A nanobody against a clostridial acyl carrier protein

The target was an acyl carrier protein from Clostridia, possibly one domain of it.

Target sequence: MIFEEVRAQIAEVLAVNADEIKMNTRPIEDLNADSLDVVELSVAFERRYGLKLPEDELIDLDTVRDIVNYIERRLAAERAAVLKEMP

Starting nanobody: QVQLQESGGGLVQAGGSLRLSCAVSGSTDSINSMGWYRQAPGKQREFVASIFGDSPTDYRDSVKGRFTISRDNAKNTVYLQMNSLKPEDTAVYYCNAVKRPDGNVRNIKVYWGQGTQVTVSS

In silico complex, binder last:
């Protein structure tokens, strides 16, 4: 689910075929993503997940797998914070 | 202030289905995300599913493909469609709503419902 959505967003922002995107794909090195593309991906992921995902953190991620793991960690952090706010 | 009320729980045989509802009222215009959590006797409350707007954001691995979170057009009611139920799904199910004023998990406000019991018999 998260991988498929990340792949779809990268494909849309970079105008590439989603079938070309795999877990080990590197958006900057393999798909020529530039700094504007990273900003657009940050906005797209924020809109999809409701998470603030700074571009300066995203640009340090190498592969699609790294991006997926980052989003998973951020969602897990939210769940932990939600559980901590139990009465 | 946000009020949440779950409904739709009950007793169902394994393999059956239930649809939980979460009616949301109060100051709903600033809600960021909503979700479902569950708690079995003697266990800690655990994540089930979350939704942002009308788009599900994630599911607990053990419910993927069986449960679907959704929100109606009015966005005042959140649902959990539970299919292929198993005895291990037996729990009190709680709906929640999250406000993130600064977009950061360190400064969130969470509202919980009272819970609805789901019992799955073998």
């Amino acid at each position: 689910m998260i991988f498929e959505e990340v792949r779809a967003q990268i494909a849309e922002v970079l105008a590439v075929n989603a079938d070309e995107i795999k877990m080990n794909t590197r958006p900057i090195e393999d798909l020529n993503a530039d700094s504007l593309d990273v900003v657009e991906l940050s906005v797209a992921f924020e809109r999809r997940y409701g998470l603030k995902l700074p571009e300066d953190e995203l640009i340090d991620l190498d592969t699609v797998r790294d991006i997926v793991n980052y989003i998973e960690r951020r969602l897990a952090a939210e769940r932990a914070a939600v559980l901590k706010e139990m009465p | 202030q946000v009020q949440l009320q779950e409904s739709g729980g009950g007793l169902v045989q394994a393999g059956g289905s239930l649809r939980l509802s979460c009616a949301v009222s109060g100051s709903t215009d600033s809600i960021n995300s909503m979700g479902w959590y569950r708690q079995a006797p003697g266990k800690q409350r655990e994540f089930v599913a979350s939704i942002f707007g009308d788009s599900p954001t994630d599911y607990r691995d053990s419910v993927k493909g069986r449960f679907t979170i959704s929100r109606d057009n009015a966005k005042n009611t959140v649902y959990l469609q539970m299919n292929s139920l198993k005895p291990e799904d037996t729990a009190v199910y709680y709906c929640n709503a999250v406000k993130r004023p600064d977009g950061n998990v360190r400064n969130i406000k969470v509202y919980w419902g009272q819970g609805t019991q789901v019992t799955v018999s073998s």

The site comprised helical residues R47 to Y49 and much of L75 to E85, with loop residues M1, G50 to K52, M86 and P87. Numbering runs sequentially along each chain, without an antibody scheme. All structures and binding effects here were computed, and none was measured experimentally.

Each design was built on and compared with the baseline, the best design so far. Mutated positions always belong to the nanobody, and the residues they touch belong to the target.

The first design changed S to G at position 55, P to M at 56, D to N at 58 and G to R at 103. In CDR2, S55 had grazed target R48, P56 had hydrogen-bonded to it through backbone, and D58 had formed a salt bridge with R79. G103, in CDR3, had brushed K52. The set was predicted to diminish binding greatly. M56 rested against R48 and Y49, but N58 made only faint contacts, and R103 paired with E46 while nearing the like-charged K52. Lost polar bonds and repulsion may both have contributed.

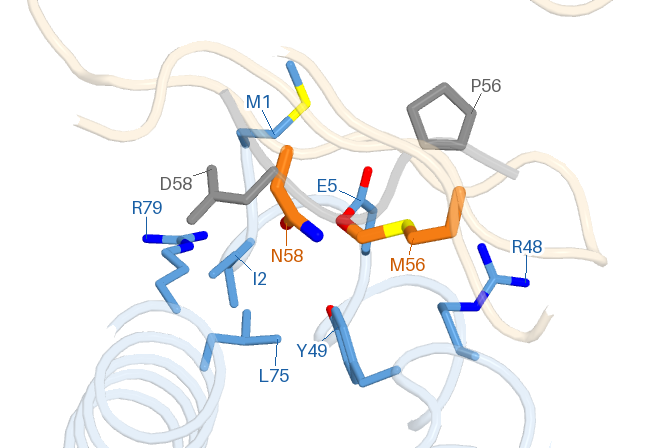
P to M at 56 and D to N at 58 near target R48, Y49 and R79, with old side chains gray, new ones orange and target residues blue. Only one of the repeated predictions is pictured each time, with dashes for its possible hydrogen bonds; the text goes by what most predictions agree on, which may be fewer bonds.

Next came D to Y at position 58, R to D at 100, V to A at 105 and I to P at 108. Besides D58's salt bridge, these residues had supplied R100's bonds to target E78 and the G50 backbone, V105's contact with E78, and I108's with A81 and V82. The design was far inferior by the score. Y58 lay against I2, L75 and R79, but the CDR3 replacements largely disengaged. An acid at 100 was probably ill suited to acidic E78.

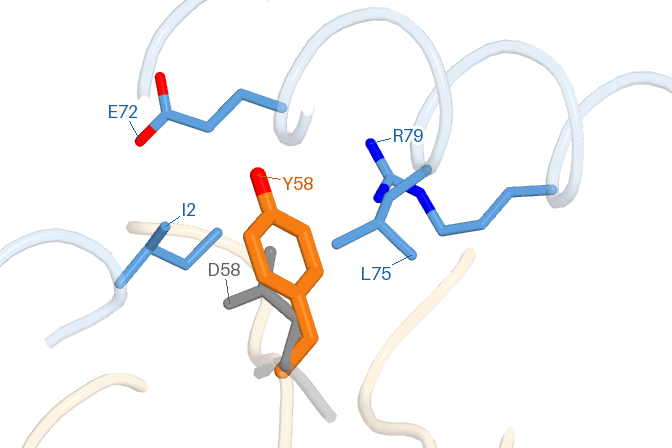
D to Y at 58 beside target I2, L75 and R79.

The third design combined R to S at position 100, the partner of target E78 and G50, with G to H at 103, near K52. This was predicted to be severely damaging. No reliable binding pose emerged. Serine lacks arginine's reach and charge, a plausible cause, though histidine could have shared the blame.

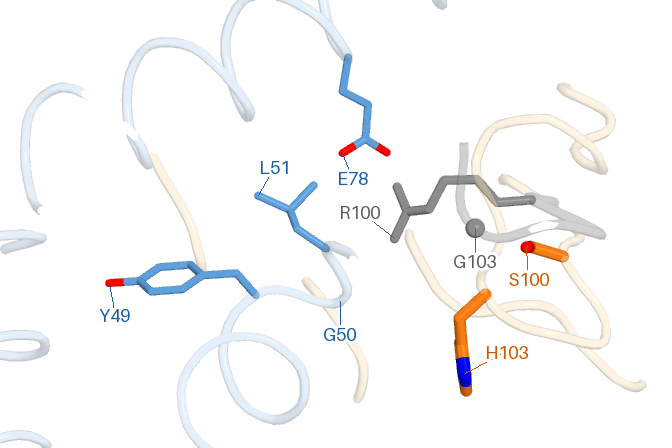
R to S at 100 and G to H at 103, overlaid on the baseline pose near target G50 and E78.

The fourth changed S to W at position 55, N to F at 96, D to Q at 102 and I to M at 108. The first three had skimmed target R48, V82 and K52 respectively, while I108 had covered A81 and V82. Predicted binding diminished. W55, F96 and M108 met R48, V82 and A81, but hydrogen bonds from nanobody S33, P56 and R100 vanished, suggesting that added bulk disturbed the fit.

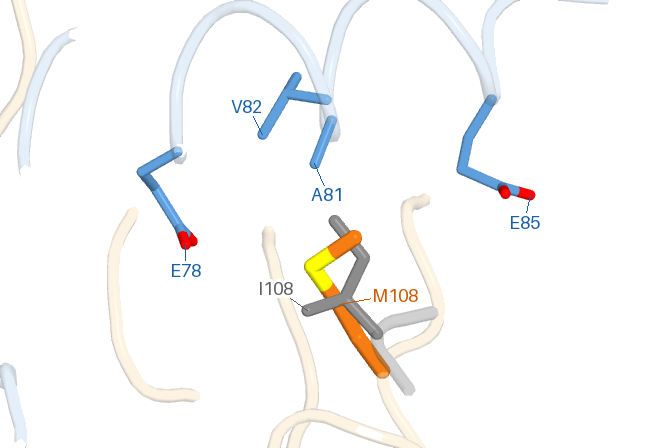
I to M at 108 beside target A81 and V82.

Y to F at position 59, which had no stable target contact, was paired with I to A at 108, over A81 and V82. These mutations were predicted to be tolerated, with essentially no change, and were not kept. F59 reached M1, while A108 lost contact and nanobody S33 released E78. Isoleucine therefore looked dispensable, unless F59 compensated.

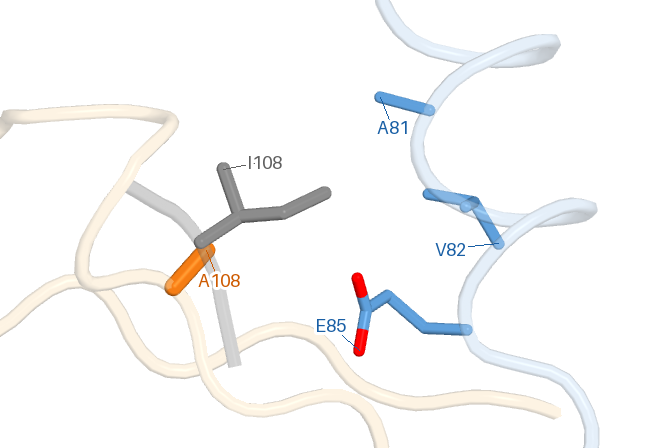
I to A at 108 near target A81, V82 and E85.

The sixth design changed P to I at position 56, bonded to target R48, and K to S at 99, which had no lasting contact. It was inferior by the score. I56 lay against Y49 without that bond, and nanobody F52 traded R47 and Y49 for L75 and E78. Rigid proline may have held CDR2 in register.

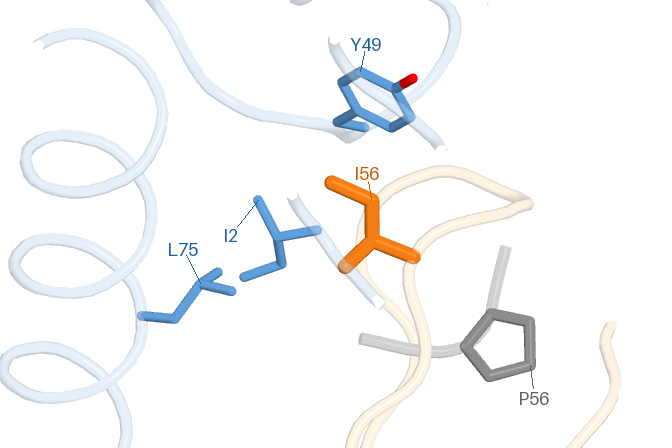
P to I at 56 near target Y49 and L75, with the old nanobody overlaid on the new pose.

Then came P to K at position 56, V to K at 98, I to Y at 108 and V to L at 110. P56 had bonded to target R48, and the other three had bordered V82, V98 only lightly. The prediction was of heavy damage to binding. With no dependable pose, contacts could not explain why.

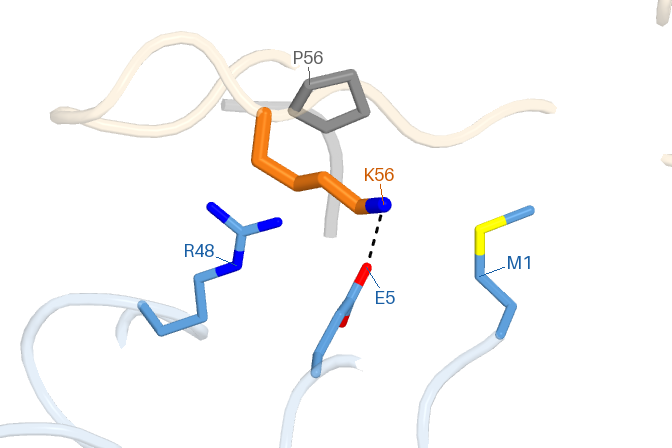
P to K at 56 near target M1, E5 and R48.

The eighth design changed F to Q at position 52, T to V at 57, D to Q at 58 and R to K at 100. F52 had covered target R47, Y49 and G50, T57 had touched Y49, D58 had paired with R79, and R100 had held E78 and G50. The combination was predicted to be advantageous and became the baseline. Q52 made only glancing contacts, but V57 and Q58 both reached L75, Q58 hydrogen-bonded to R79, and K100 preserved arginine's bonds. Covering hydrophobic L75 while retaining polar partners may have helped, though no mutation was isolated.

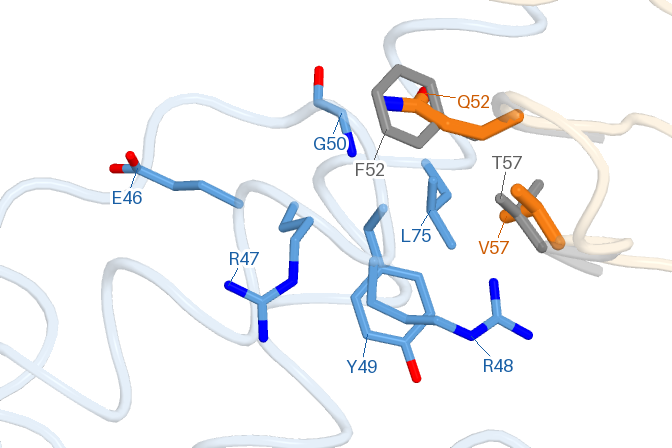
F to Q at 52 and T to V at 57 beside target R47, Y49, G50 and L75.

On this baseline, D to W at position 102, at the edge of target K52, accompanied V to M at 105, which now touched E78 and A81. The pair was predicted to diminish binding. W102 found no partner, M105 kept only E78, and nanobody G103 lost a backbone bond to K52. The larger side chains perhaps displaced CDR3.

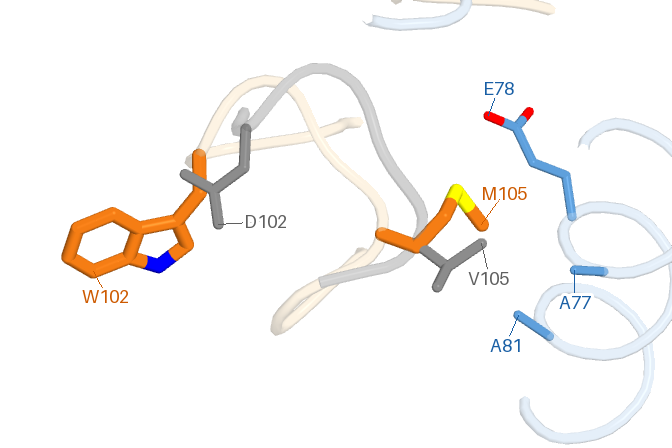
V to M at 105 and D to W at 102 near target E78 and A81.

The tenth design changed S to A at position 33 in CDR1, S to D at 55, K to E at 100 and V to E at 110. The serines had grazed target E78 and R48, K100 had bound E78 and G50, and V110 had rested on V82 and E85. By the score it was greatly inferior. No credible pose was found, plausibly because the new glutamates would have faced acidic E78 and E85.

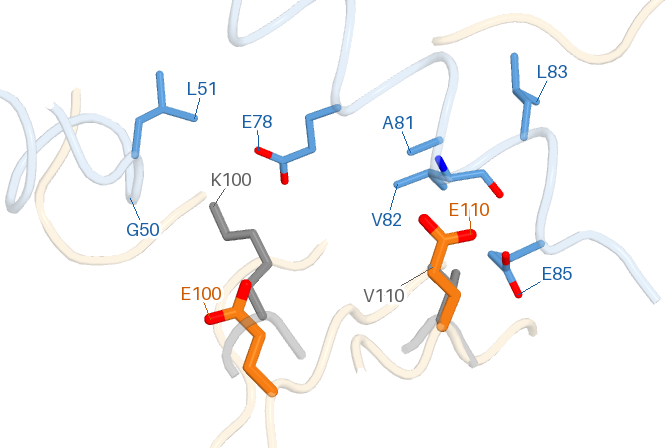
K to E at 100 and V to E at 110, overlaid on the baseline pose near target E78, V82 and E85.

V to Y at position 98 and D to Q at 102 replaced residues that had lightly touched target E78 and V82, and K52, respectively. They were predicted to be damaging. Y98 hydrogen-bonded to E78 and leaned on V82, but CDR2 contacts rearranged, with V57 leaving Y49 and Q58 losing its bond to R79. The local gain apparently carried a cost elsewhere.

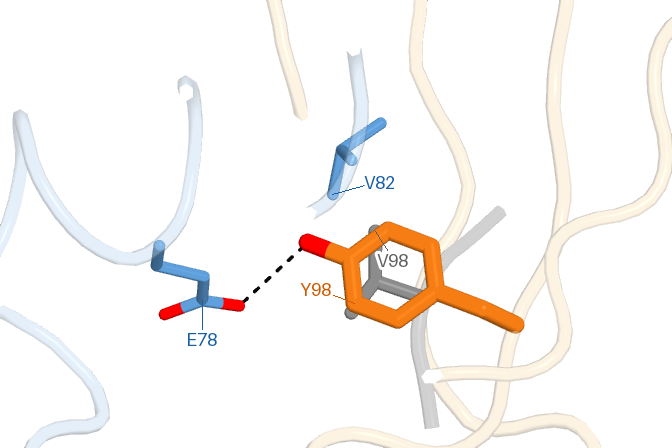
V to Y at 98 beside target E78 and V82.

The twelfth design joined P to I at position 56, the partner of target R48, with K to E at 100, the partner of E78 and G50. It proved inferior by the score. The pose shifted and neither new residue held a contact, consistent with lost loop rigidity and repulsion from E78.

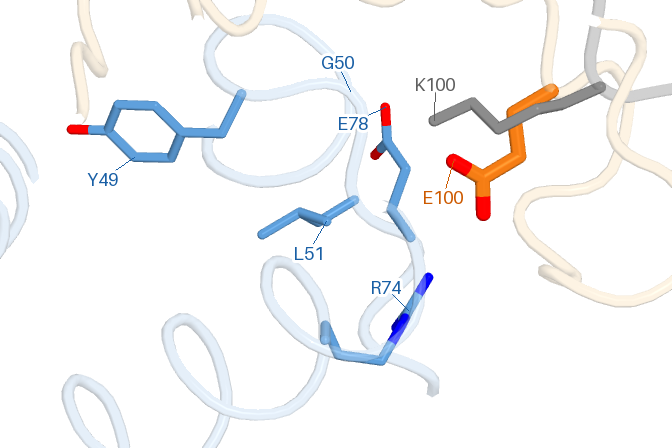
K to E at 100 near target G50 and E78.

The next changed Y to D at position 59, K to R at 100, G to Y at 103 and V to P at 105. These had respectively brushed target M1, held E78 and G50, bonded to the K52 backbone, and contacted E78 and A81. Predicted binding diminished sharply. R100 kept lysine's bonds and Y103 spread over K52 to P54, but P105 nearly detached, and nanobody P56 and Q58 lost their hydrogen bonds. A positive charge at 100 was evidently insufficient by itself.

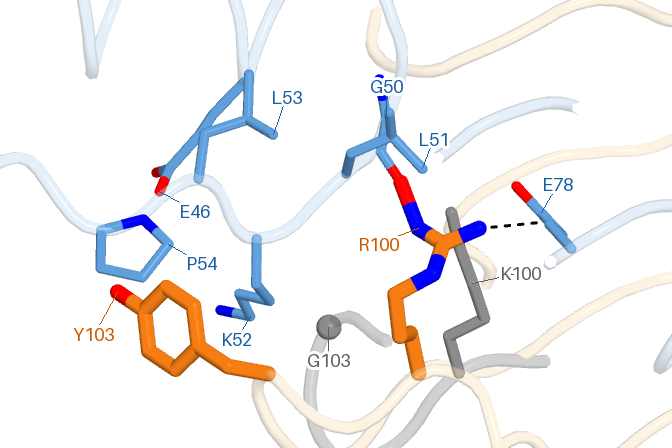
K to R at 100 and G to Y at 103 beside target G50, K52 and E78.

S to L at position 55, skimming target R48, came with V to T at 105, against E78 and A81. This design was predicted to be damaging. L55 reached R47 and T105 retained valine's contacts, yet nanobody P56 and K100 lost hydrogen bonds to R48 and G50. As with tryptophan, bulk at 55 may have unsettled the fit.

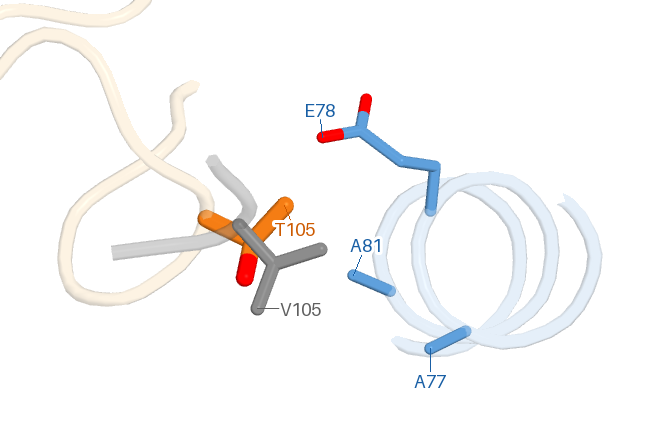
V to T at 105 beside target E78 and A81.

The fifteenth design changed Q to L at position 52, which had loosely bordered target E46 to G50, and V to R at 57, which had touched Y49 and L75. The pair was predicted to boost binding and became the baseline. L52 settled against R48, Y49 and G50. R57 kept valine's contacts while adding a hydrogen bond to the Y49 backbone and a salt bridge with E78. Arginine's long stem and charged tip probably suited this mixed surface, although leucine may have shared the credit.

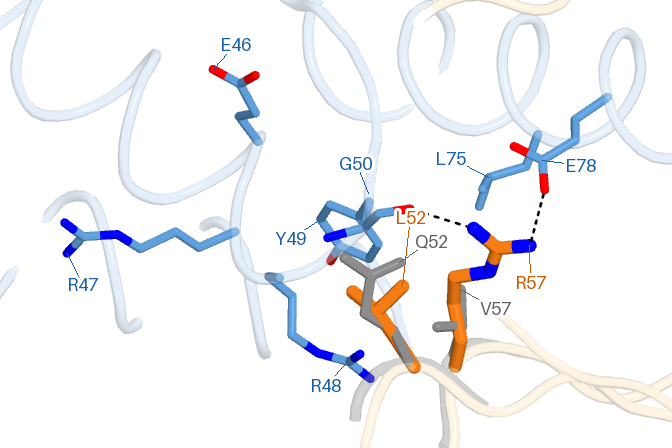
Q to L at 52 and V to R at 57 beside target R48, Y49, G50, L75 and E78.

Q to Y at position 58, which had touched target L75 and bonded to R79, was combined with V to S at 105, against E78 and A81. The result was far inferior by the score. Y58 reached I2, Y49 and L75 and bonded to E5 instead of R79, while S105 kept only faint contacts and nanobody R57 left L75. Losing the R79 bond and valine's packing may both have mattered.

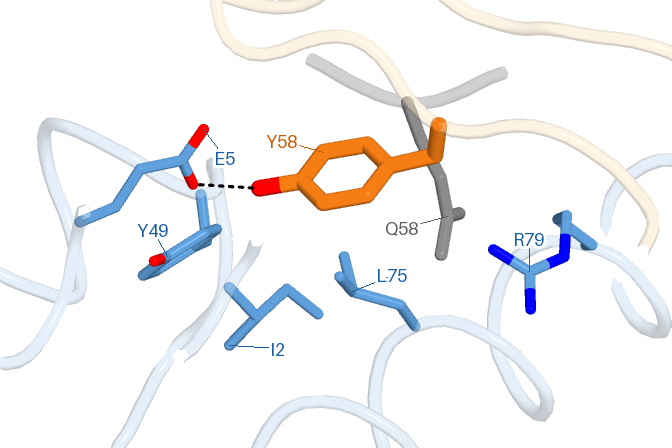
Q to Y at 58 near target I2, E5, L75 and R79.

The best overall was the fifteenth design, carrying L52, R57, Q58 and K100. It was far superior to the start by the score, with a confidently predicted interface.

Final nanobody: QVQLQESGGGLVQAGGSLRLSCAVSGSTDSINSMGWYRQAPGKQREFVASILGDSPRQYRDSVKGRFTISRDNAKNTVYLQMNSLKPEDTAVYYCNAVKKPDGNVRNIKVYWGQGTQVTVSS

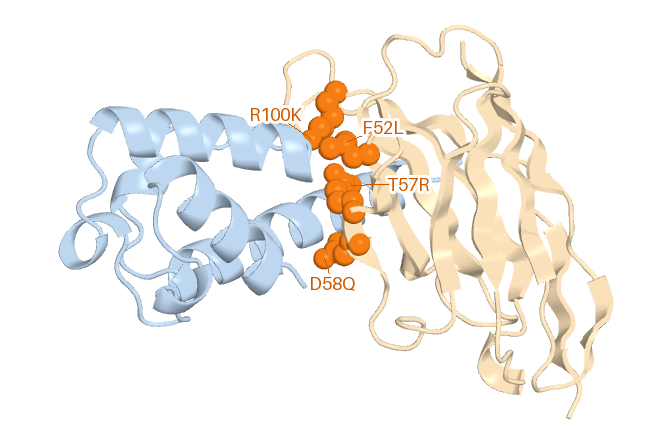
The final complex, with the target pale blue, the nanobody pale orange and side chains differing from the start as orange spheres.

For this target, the predictions favored long, positive side chains at nanobody positions 57 and 100, bridging to target E78 and bonding to the Y49 and G50 backbone. They favored leucine at 52 against R48 to G50, proline at 56, and a side chain at 58 that bonded to R79, with glutamine also covering L75. Compact valines at 105 and 110 lay along the target helix, while 108 seemed less demanding. Nanobody framework residues Y37, R45, F47 and W112, never mutated, covered target R79, V82, L83, M86 and P87.

The predictions argued against acids at 100 or 110, tyrosine at 58, replacing P56 or V105, and bulk at 55 or 103. Because mutations always came in groups, these preferences remained inferences. New contacts generally did not pay when established polar bonds were lost with them.